# Side-chain replacements in a minibinder for a fungal dehydrogenase

A phenylalanine on a loop of the target sits where a strand and the helix of a small binder come together, and it touches both. The target is a short-chain dehydrogenase from Tremellomycetes, and the binder has 64 residues, arranged as four strands, a helix and a short tail. Every structure and effect described here is a model's prediction, plausible but untested by experiment.

Target sequence: MSTPRKIAVILGTGPGLATSIASLLTPTHSLVLLSRSLPGSLSSLPLPKIDPSNILALSSDGSPDSLKIAFEEMDKKWPSARVDVGIYNVNAKFDLRGFLEKSEADLRTGLEAGVVTGWNFAQAIIPRFLANPAPSTLSSQDKASREARGTLLFTGATMSLKAGVQFSSLAPGMFARRALAQSLAREFSPQGVHVAHVIIDGVMDTPPVQQWLGEDTEGKRIRTDEAAQVYLDLINQKKSAWTHEIDLRPDIEKW

Starting binder: GIITIRIGNLEVIVTPLISKDDVDDPDDLIIEAIVKLGGEVIKTLDITREQANEMMDDIMNGPQ

Predicted structure:
């Protein structure tokens, strides 16, 4: 008895990439899955069968109070938990309106999902990573001496790098998320925390996208299982060769 | 007029199909959405403005 249970926390859990990441993590981690629609939406996620003792699905809007409650429920379920993975996937709603039809409130909503909620998530989870044993205190024979103390992944998009027409209310938050990830990486990498920003720079092949656009018969969309493997690879990177930012594109993309 | 929304190699070309003077609610405005991926048209949709927002949300929420 003694090895603590490993926990991954995902904020922004829907039926796309986040579910594929969760599926890849189940052999090694218990899961805390957070979104506005959980736990009710859990049965609609394309997850493999997971033992209920290894999963906790909760509602969260990413406010400090909701995250505090979620982490308290996690601690009740797994009192000796080792939290070592955090994934932030939250997006704001798109609105077709042009700049002059949008308001300051629309901008604030985009900033909230883009960066403020990610700030709250990082504030909640980084202290948990820092409570894990530091690499320098582990014996040289322990495989964990070369592994991250904790890994925090922010999901970005094309609009994290390049703001287009109709994105005036959403892109600022996504640029800010990228900046936040950079700052946290620089501050916490000396303490063994791996912070990375993953740019999903293409259309993902998800059930909702298939409903709108049909089957991807020509292989033009990013498969969620293939993108999810990149997240798993980042989580498993050894300290001497960490990625901070990676840009994922389908091979057919012109840029 | 015509609006082109770009996300990476995705383009959504939006053209109003009826005058906005002919609708009471702007969300009921019918548009043509031509969806191009990698420069090729993969779908054309005649949908409401609200449906176009839902489609774009679904495209953008793939990482969730």
């Amino acid at each position: 008895m003694s090895t603590p249970r490993k926990i991954a926390v995902i904020l922004g859990t829907g039926p796309g990439l986040a579910t594929s990441i969760a599926s890849l993590l189940t052999p090694t981690h218990s899961l805390v899955l957070l979104s506005r629609s959980l736990p009710g939406s859990l049965s609609s996620l394309p997850l493999p069968k997971i033992d209920p003792s290894n999963i906790l699905a909760l509602s969260s809007d990413g406010s400090p109070d909701s995250l505090k409650i979620a982490f308290e429920e996690m601690d009740k379920k797994w009192p000796s938990a080792r939290v070592d993975v955090g994934i932030y996937n939250v997006n704001a709603k798109f609105d077709l309106r042009g700049f002059l039809e949008k308001s300051e409130a629309d901008l604030r909503t985009g900033l909230e999902a883009g960066v403020v909620t990610g700030w709250n998530f990082a504030q909640a989870i980084i202290p948990r990573f820092l409570a894990n044993p530091a690499p320098s205190t582990l014996s040289s024979q322990d495989k964990a001496s070369r592994e991250a103390r904790g890994t925090l992944l922010f999901t970005g998009a094309t609009m994290s790098l390049k703001a287009g027409v109709q994105f005036s209310s959403l892109a600022p938050g996504m640029f800010a998320r990228r900046a936040l990830a950079q700052s946290l990486a620089r501050e916490f990498s000396p303490q063994g925390v791996h912070v990375a920003h993953v740019i999903i720079d293409g259309v993902m092949d998800t059930p909702p996208v298939q409903q709108w656009l049909g089957e991807d018969t020509e292989g033009k969309r990013i498969r969620t299982d293939e993108a999810a493997q990149v997240y798993l690879d980042l989580i498993n990177q050894k300290k001497s060769a960490w990625t901070h930012e990676i840009d994922l594109r389908p091979d057919i993309e012109k840029w | 007029g015509i609006i082109t929304i770009r996300i990476g190699n995705l383009e959504v070309i939006v053209t109003p199909l009826i005058s906005k003077d002919d609708v009471d609610d702007p969300d009921d405005l019918i548009i043509e959405a031509i969806v191009k991926l990698g420069g090729e048209v993969i779908k054309t949709l005649d949908i409401t403005r609200e449906q176009a927002n839902e489609m774009m949300d679904d495209i953008m929420n793939g990482p969730q």

That phenylalanine is Phe94. With the target's Leu96 and Phe167, it offers a hydrophobic surface to the binder's first strand. Target Val203, Trp212 and Leu213 provide more nonpolar contact, while the binder's tail hydrogen-bonds to the target backbone around Leu17.

Each variant is compared with the baseline, the best design so far. Replacements are always in the binder, and residues numbered above 64 always belong to the target.

## Leu37Trp and Lys43Trp

The Leu37Trp and Lys43Trp variant is predicted to bind far less tightly than the baseline. In the third strand, Leu37 rests against Lys220 and hydrogen-bonds to it through the backbone. Tryptophan reaches Ile252 but gives up that bond. In the fourth strand, Trp43 keeps lysine's contact with Leu213 and adds Gly214. The bulky rings may shift the sheet, since binder Ile5 leaves Leu96 and Ile7 leaves Phe167.

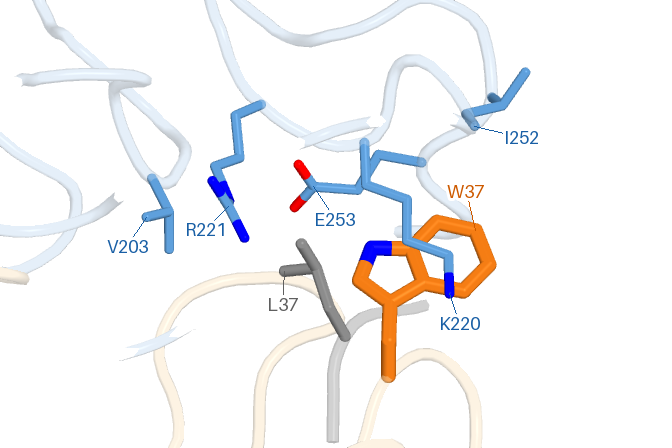
Leu37Trp near target Lys220 and Ile252, with the old side chain gray, the new one orange and target residues blue. These views use one predicted model apiece and draw its polar contacts as dashes; only those that persist from model to model count as bonds in the text.

## Leu37Lys and Asn53Leu

Against the baseline, Leu37Lys with Asn53Leu loses heavily on predicted affinity. Lys37 forms a salt bridge with Glu253, but the backbone bond to Lys220 disappears again. On the helix, Leu53 touches Leu96 yet lacks the amide with which asparagine bonds to that residue's backbone. The new contacts apparently cannot make up for those lost.

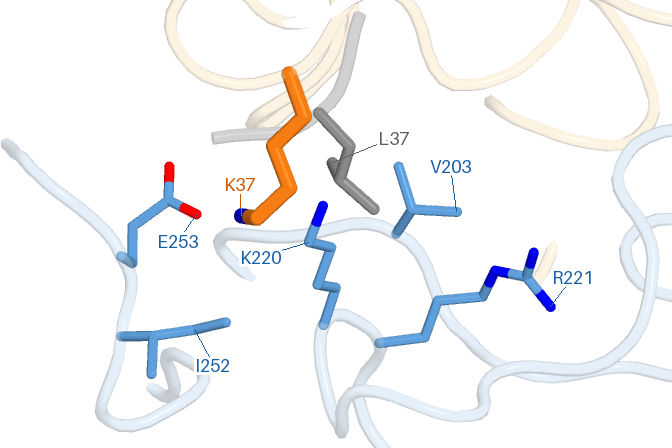
Leu37Lys beside target Lys220 and Glu253.

## Asn9Tyr and Val35Trp

With Asn9Tyr and Val35Trp, modelled binding is judged far worse. Tyr9, in the loop after the first strand, stays against Glu253 and adds hydrogen bonds to the backbone of Lys254 and Trp255. Trp35, in the third strand, meets Leu213 as valine does. These contacts do not explain the loss.

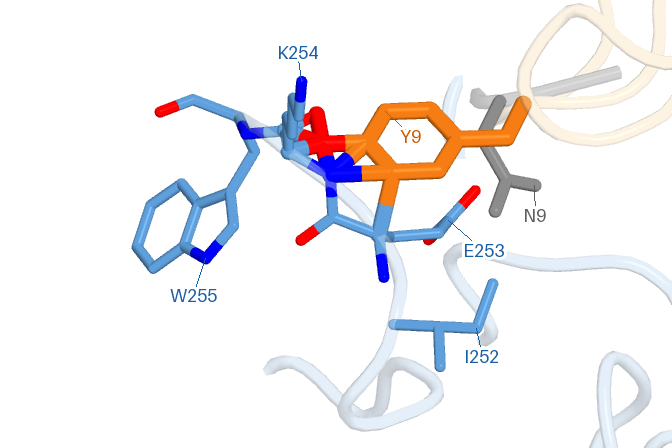
Asn9Tyr with target Glu253, Lys254 and Trp255.

## Val35Phe and Asn53Trp

For Val35Phe with Asn53Trp, the computed verdict is strongly detrimental. The model cannot place this variant reliably, so its contacts are unknown. Large rings may fit poorly where Val35 meets Leu213 and Asn53 bonds to the Leu96 backbone, but neither replacement can be singled out.

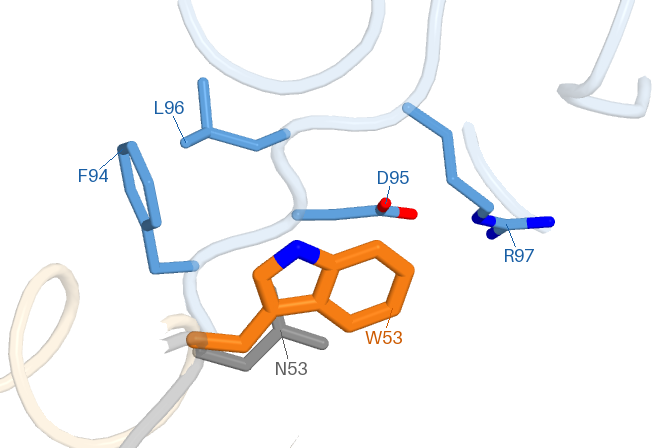
Asn53Trp and the target loop from Phe94 to Arg97.

## Lys43Ala and Met56Leu

The Lys43Ala and Met56Leu variant is expected to bind less tightly than the baseline. Lysine's long hydrocarbon stem can lie against Leu213, whereas alanine makes no lasting contact. On the helix, Leu56 retains methionine's contact with Phe94. Elsewhere, binder Ile7 leaves Phe167 and Met60 loses its backbone bond to Asn91, suggesting that the shorter side chains change how the binder sits.

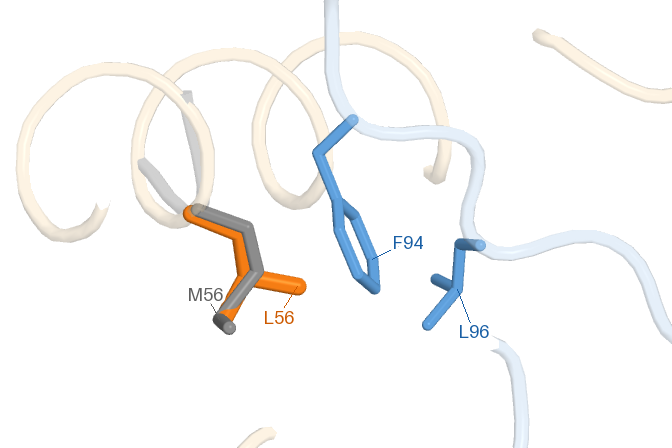
Met56Leu next to target Phe94 and Leu96.

## Glu40Gln and Gly62Leu

Glu40Gln with Gly62Leu ties with the baseline on predicted affinity. In the fourth strand, glutamine turns a salt bridge with Lys220 into a hydrogen bond, while removing a negative charge near Glu218. In the tail, Leu62 touches Asn91 but loses glycine's backbone bond to target Leu17. Gains and losses may cancel, and neither replacement is kept.

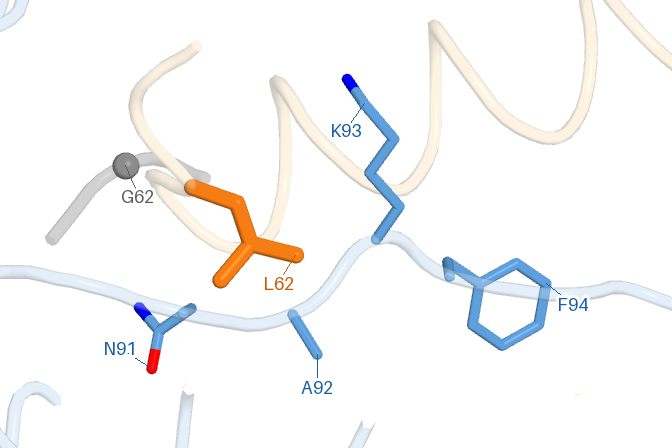
Gly62Leu near target Asn91 to Phe94, with the old binder laid onto the new pose.

## Gly8Tyr and Glu54Val

With Gly8Tyr and Glu54Val, modelled binding is judged about equivalent. Both original residues only graze the target. Tyr8 now lies along Asp201, Gly202 and Val203 from its loop, and Val54 meets Trp212 from the helix. The added contact brings no evident benefit, so the starting design remains the baseline.

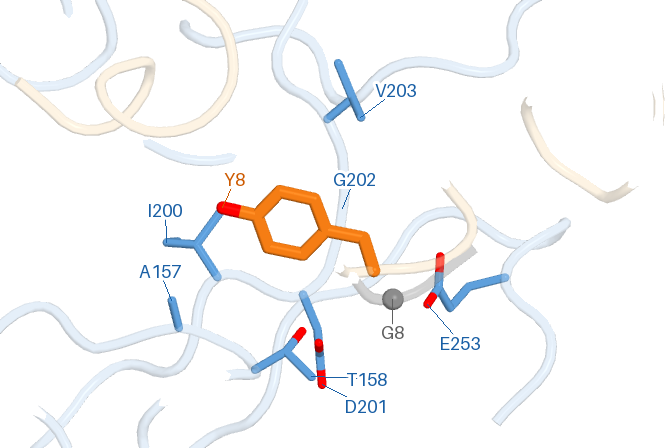
Gly8Tyr alongside target Asp201, Gly202 and Val203.

## Met60Leu and Pro63Phe

For Met60Leu with Pro63Phe, the computed verdict is beneficial, and both carry forward. Near the helix end, Leu60 keeps methionine's contact with Phe94 and adds Met159 and Phe167, although the backbone bond to Asn91 is absent here. A branched, nonpolar side chain plausibly suits this hydrophobic cluster.

In the tail, Phe63 exchanges proline's packing against Ile200 and Met204 for target Leu17, Asn89 and Asn91, with its backbone bonds intact. Either replacement could account for the gain.

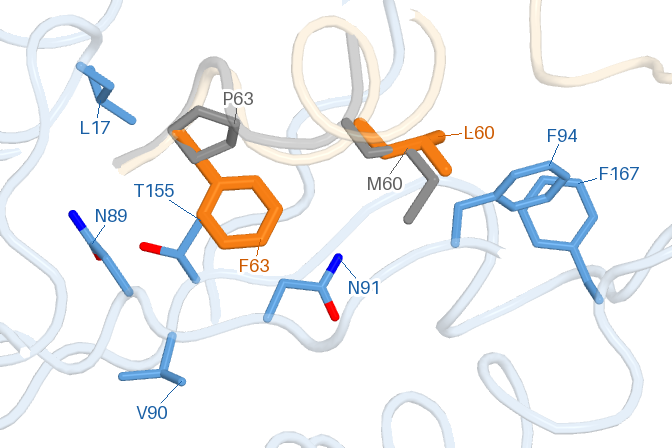
Pro63Phe and Met60Leu among target Leu17, Asn89, Phe94 and Phe167.

## Ile7Tyr and Asp57Thr

The Ile7Tyr and Asp57Thr variant is predicted to bind more tightly, and becomes the baseline. In the first strand, Tyr7 preserves isoleucine's contacts with Thr158 and Phe167, reaches Met159 and hydrogen-bonds to the Thr158 backbone. A ring tipped with a hydroxyl seems well matched to nonpolar side chains beside an available backbone group.

On the helix, Thr57 packs less against Phe94 than aspartate does, but still bonds to its backbone and touches Lys93. The two contributions cannot be separated.

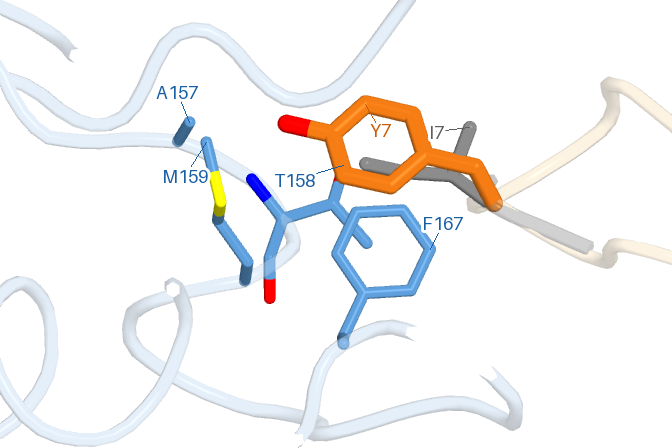
Ile7Tyr with target Thr158, Met159 and Phe167.

## Tyr7Trp and Ile59Tyr

Against the new baseline, Tyr7Trp with Ile59Tyr loses by a wide margin on predicted affinity. Trp7 keeps Phe167 but trades Thr158 and Met159 for Ala157 and Val203, losing the hydrogen bond. On the helix, Tyr59 abandons isoleucine's partner Val203 for Val209 and Leu213. Both larger side chains may be too big for their original seats.

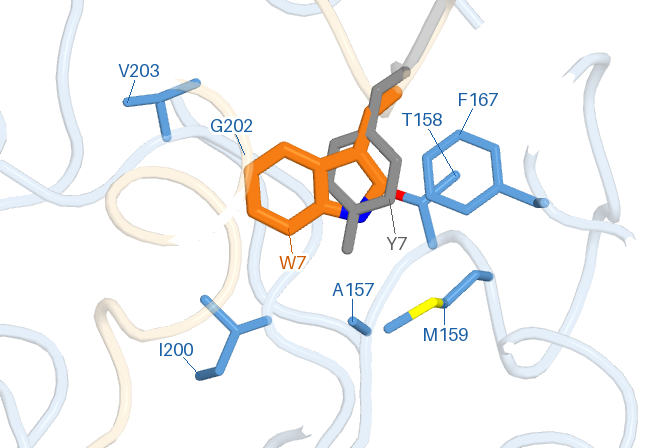
Tyr7Trp among target Ala157, Thr158, Phe167 and Val203.

## Tyr7Ala and Asn9Ser

With Tyr7Ala and Asn9Ser, modelled binding comes out roughly equivalent, and the baseline stands. Alanine retains only the packing against Thr158. Ser9, however, hydrogen-bonds to Glu253 through both side chain and backbone, where asparagine simply rests against it. Serine may be compensating for the missing ring, or tyrosine may matter less than its contacts suggest.

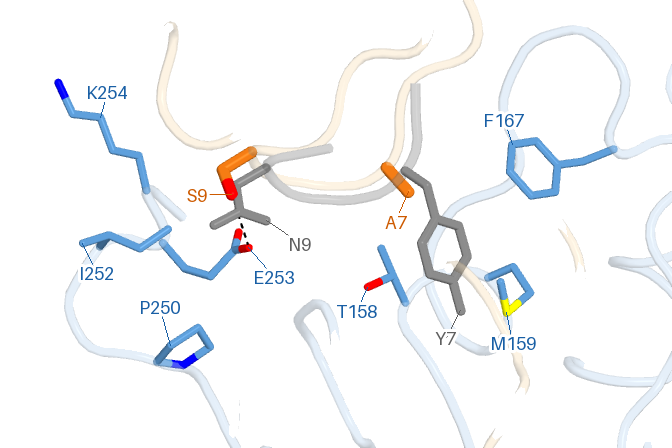
Tyr7Ala and Asn9Ser with target Thr158, Phe167 and Glu253.

## Val35Ile and Ile59Tyr

For Val35Ile with Ile59Tyr, the computed verdict is detrimental. Ile35 keeps valine's contact with Leu213, while Tyr59 again leaves Val203 for Val209 and Leu213. Seeing the same shift with binder Tyr7 intact casts suspicion on Tyr59, although every variant that enlarges Val35 also fares worse.

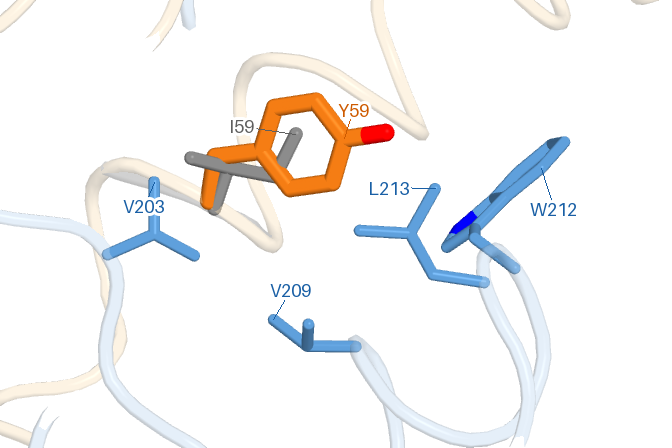
Ile59Tyr near target Val203, Val209 and Leu213.

## Arg49Val and Phe63Pro

The Arg49Val and Phe63Pro variant is expected to bind more tightly than the baseline, and both replacements are kept. On the helix, Arg49 forms a salt bridge with Glu101 in the starting design, but by now it only sits near the similarly charged Arg97. Valine removes that likely repulsion and settles against hydrophobic Leu96.

Restoring Pro63 recovers packing with Ile200 and Met204 and a backbone bond to target Ala18, which the baseline lacks. Phenylalanine is therefore dispensable, despite arriving in an improved variant, though the two residues are never compared alone.

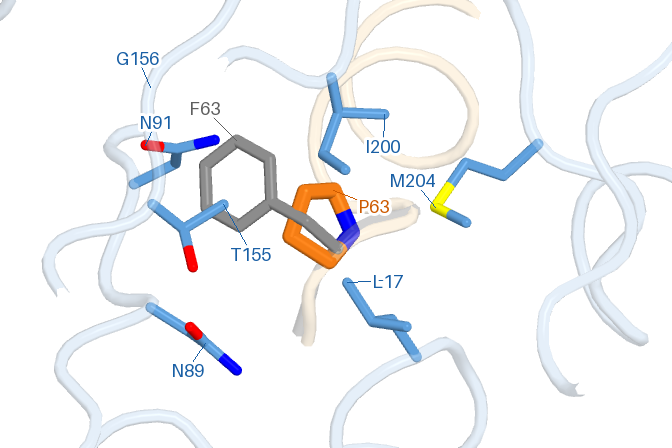
Phe63Pro among target Asn89, Thr155, Ile200 and Met204.

## Ile42Leu and Leu45Pro

Ile42Leu with Leu45Pro loses to the baseline on predicted affinity. Both lie in the fourth strand. Leu42 gives up isoleucine's contact with Leu213 and only brushes Arg221, while Pro45 loses leucine's faint contact with Trp212. Proline also lacks a backbone amide hydrogen, so part of the cost may come from unsettling the strand itself.

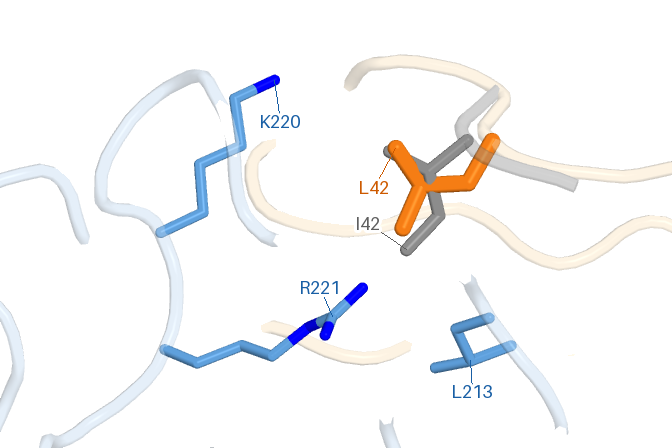
Ile42Leu with target Leu213, Lys220 and Arg221.

## Tyr7Lys and Gln64Asn

With Tyr7Lys and Gln64Asn, modelled binding is judged far worse. Lys7 bonds to the backbone of Gly202 instead of Thr158 and loses Met159 and Phe167, probably bringing a charge into unwelcoming surroundings. At the binder's tip, Gln64 makes backbone bonds to target Gly14, Gly16 and Ala18, of which the shorter Asn64 keeps only Gly14. Binder Gly62 also releases target Leu17, suggesting a looser tail.

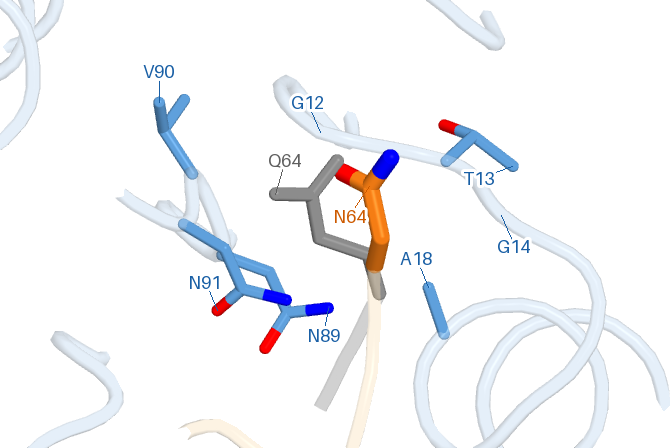
Gln64Asn beside target Gly12, Gly14, Ala18 and Asn91.

## Tyr7Phe and Leu60Thr

For Tyr7Phe with Leu60Thr, the computed verdict is detrimental. Without the hydroxyl, Phe7 loses the bond to the Thr158 backbone, and it touches Ala157 in place of Met159. The smaller, more polar Thr60 keeps Phe167 but loses Phe94, along with the backbone bond to Asn91 that Leu60 makes in this baseline. Either change could explain the result.

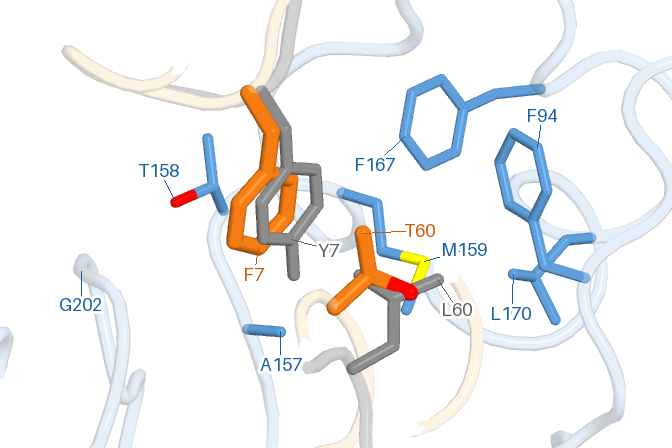
Tyr7Phe and Leu60Thr with target Phe94, Thr158, Met159 and Phe167.

## Ile7Tyr, Arg49Val, Asp57Thr and Met60Leu together

The best design in the series is the baseline set by Arg49Val and Phe63Pro. It differs from the start by Ile7Tyr, Arg49Val, Asp57Thr and Met60Leu, and is predicted to bind far better, with a confidently modelled interface.

Final binder: GIITIRYGNLEVIVTPLISKDDVDDPDDLIIEAIVKLGGEVIKTLDITVEQANEMMTDILNGPQ

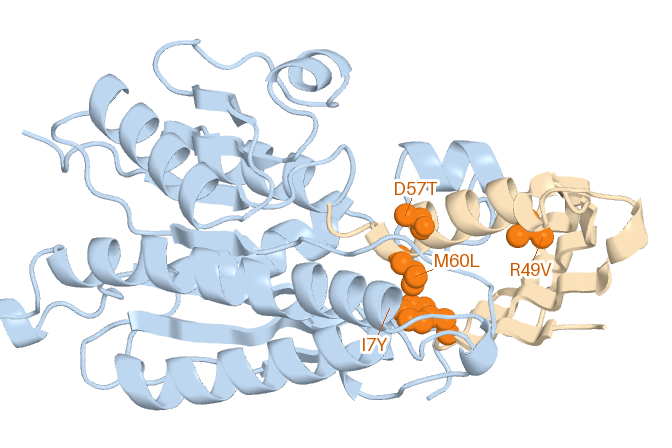
The final complex, with the target pale blue, the binder pale orange and side chains that differ from the start as orange spheres.

## What this target wants from a binder

Because the replacements come in pairs, preferences at single positions are inferences. On the binder's helix, the predictions favor aliphatic side chains: Val49 against Leu96, Ile59 against Val203, and Leu60 against Phe94 and Phe167. They also favor polar residues that bond to the target's loop backbone, as binder Asn53 and Thr57 do. Tyrosine at position 7 offers both packing and a hydrogen bond, although alanine does about as well when paired with Ser9.

In the binder's strands, the favored design keeps Val35, Ile42 and Lys43 against Leu213, and Leu37 bonded to Lys220. Its tail ends in Pro63 and Gln64, whose backbone pairs with the target's glycine-rich loop and the adjoining helix.

The predictions disfavor variants with large aromatics at binder positions 9, 35, 37, 43, 53 or 59, tryptophan or lysine at 7, proline in the fourth strand, or shortened side chains at 43, 60 or 64. Extra contact alone earns little here, and the favored designs fill the hydrophobic surfaces while keeping most of the backbone hydrogen bonding around them.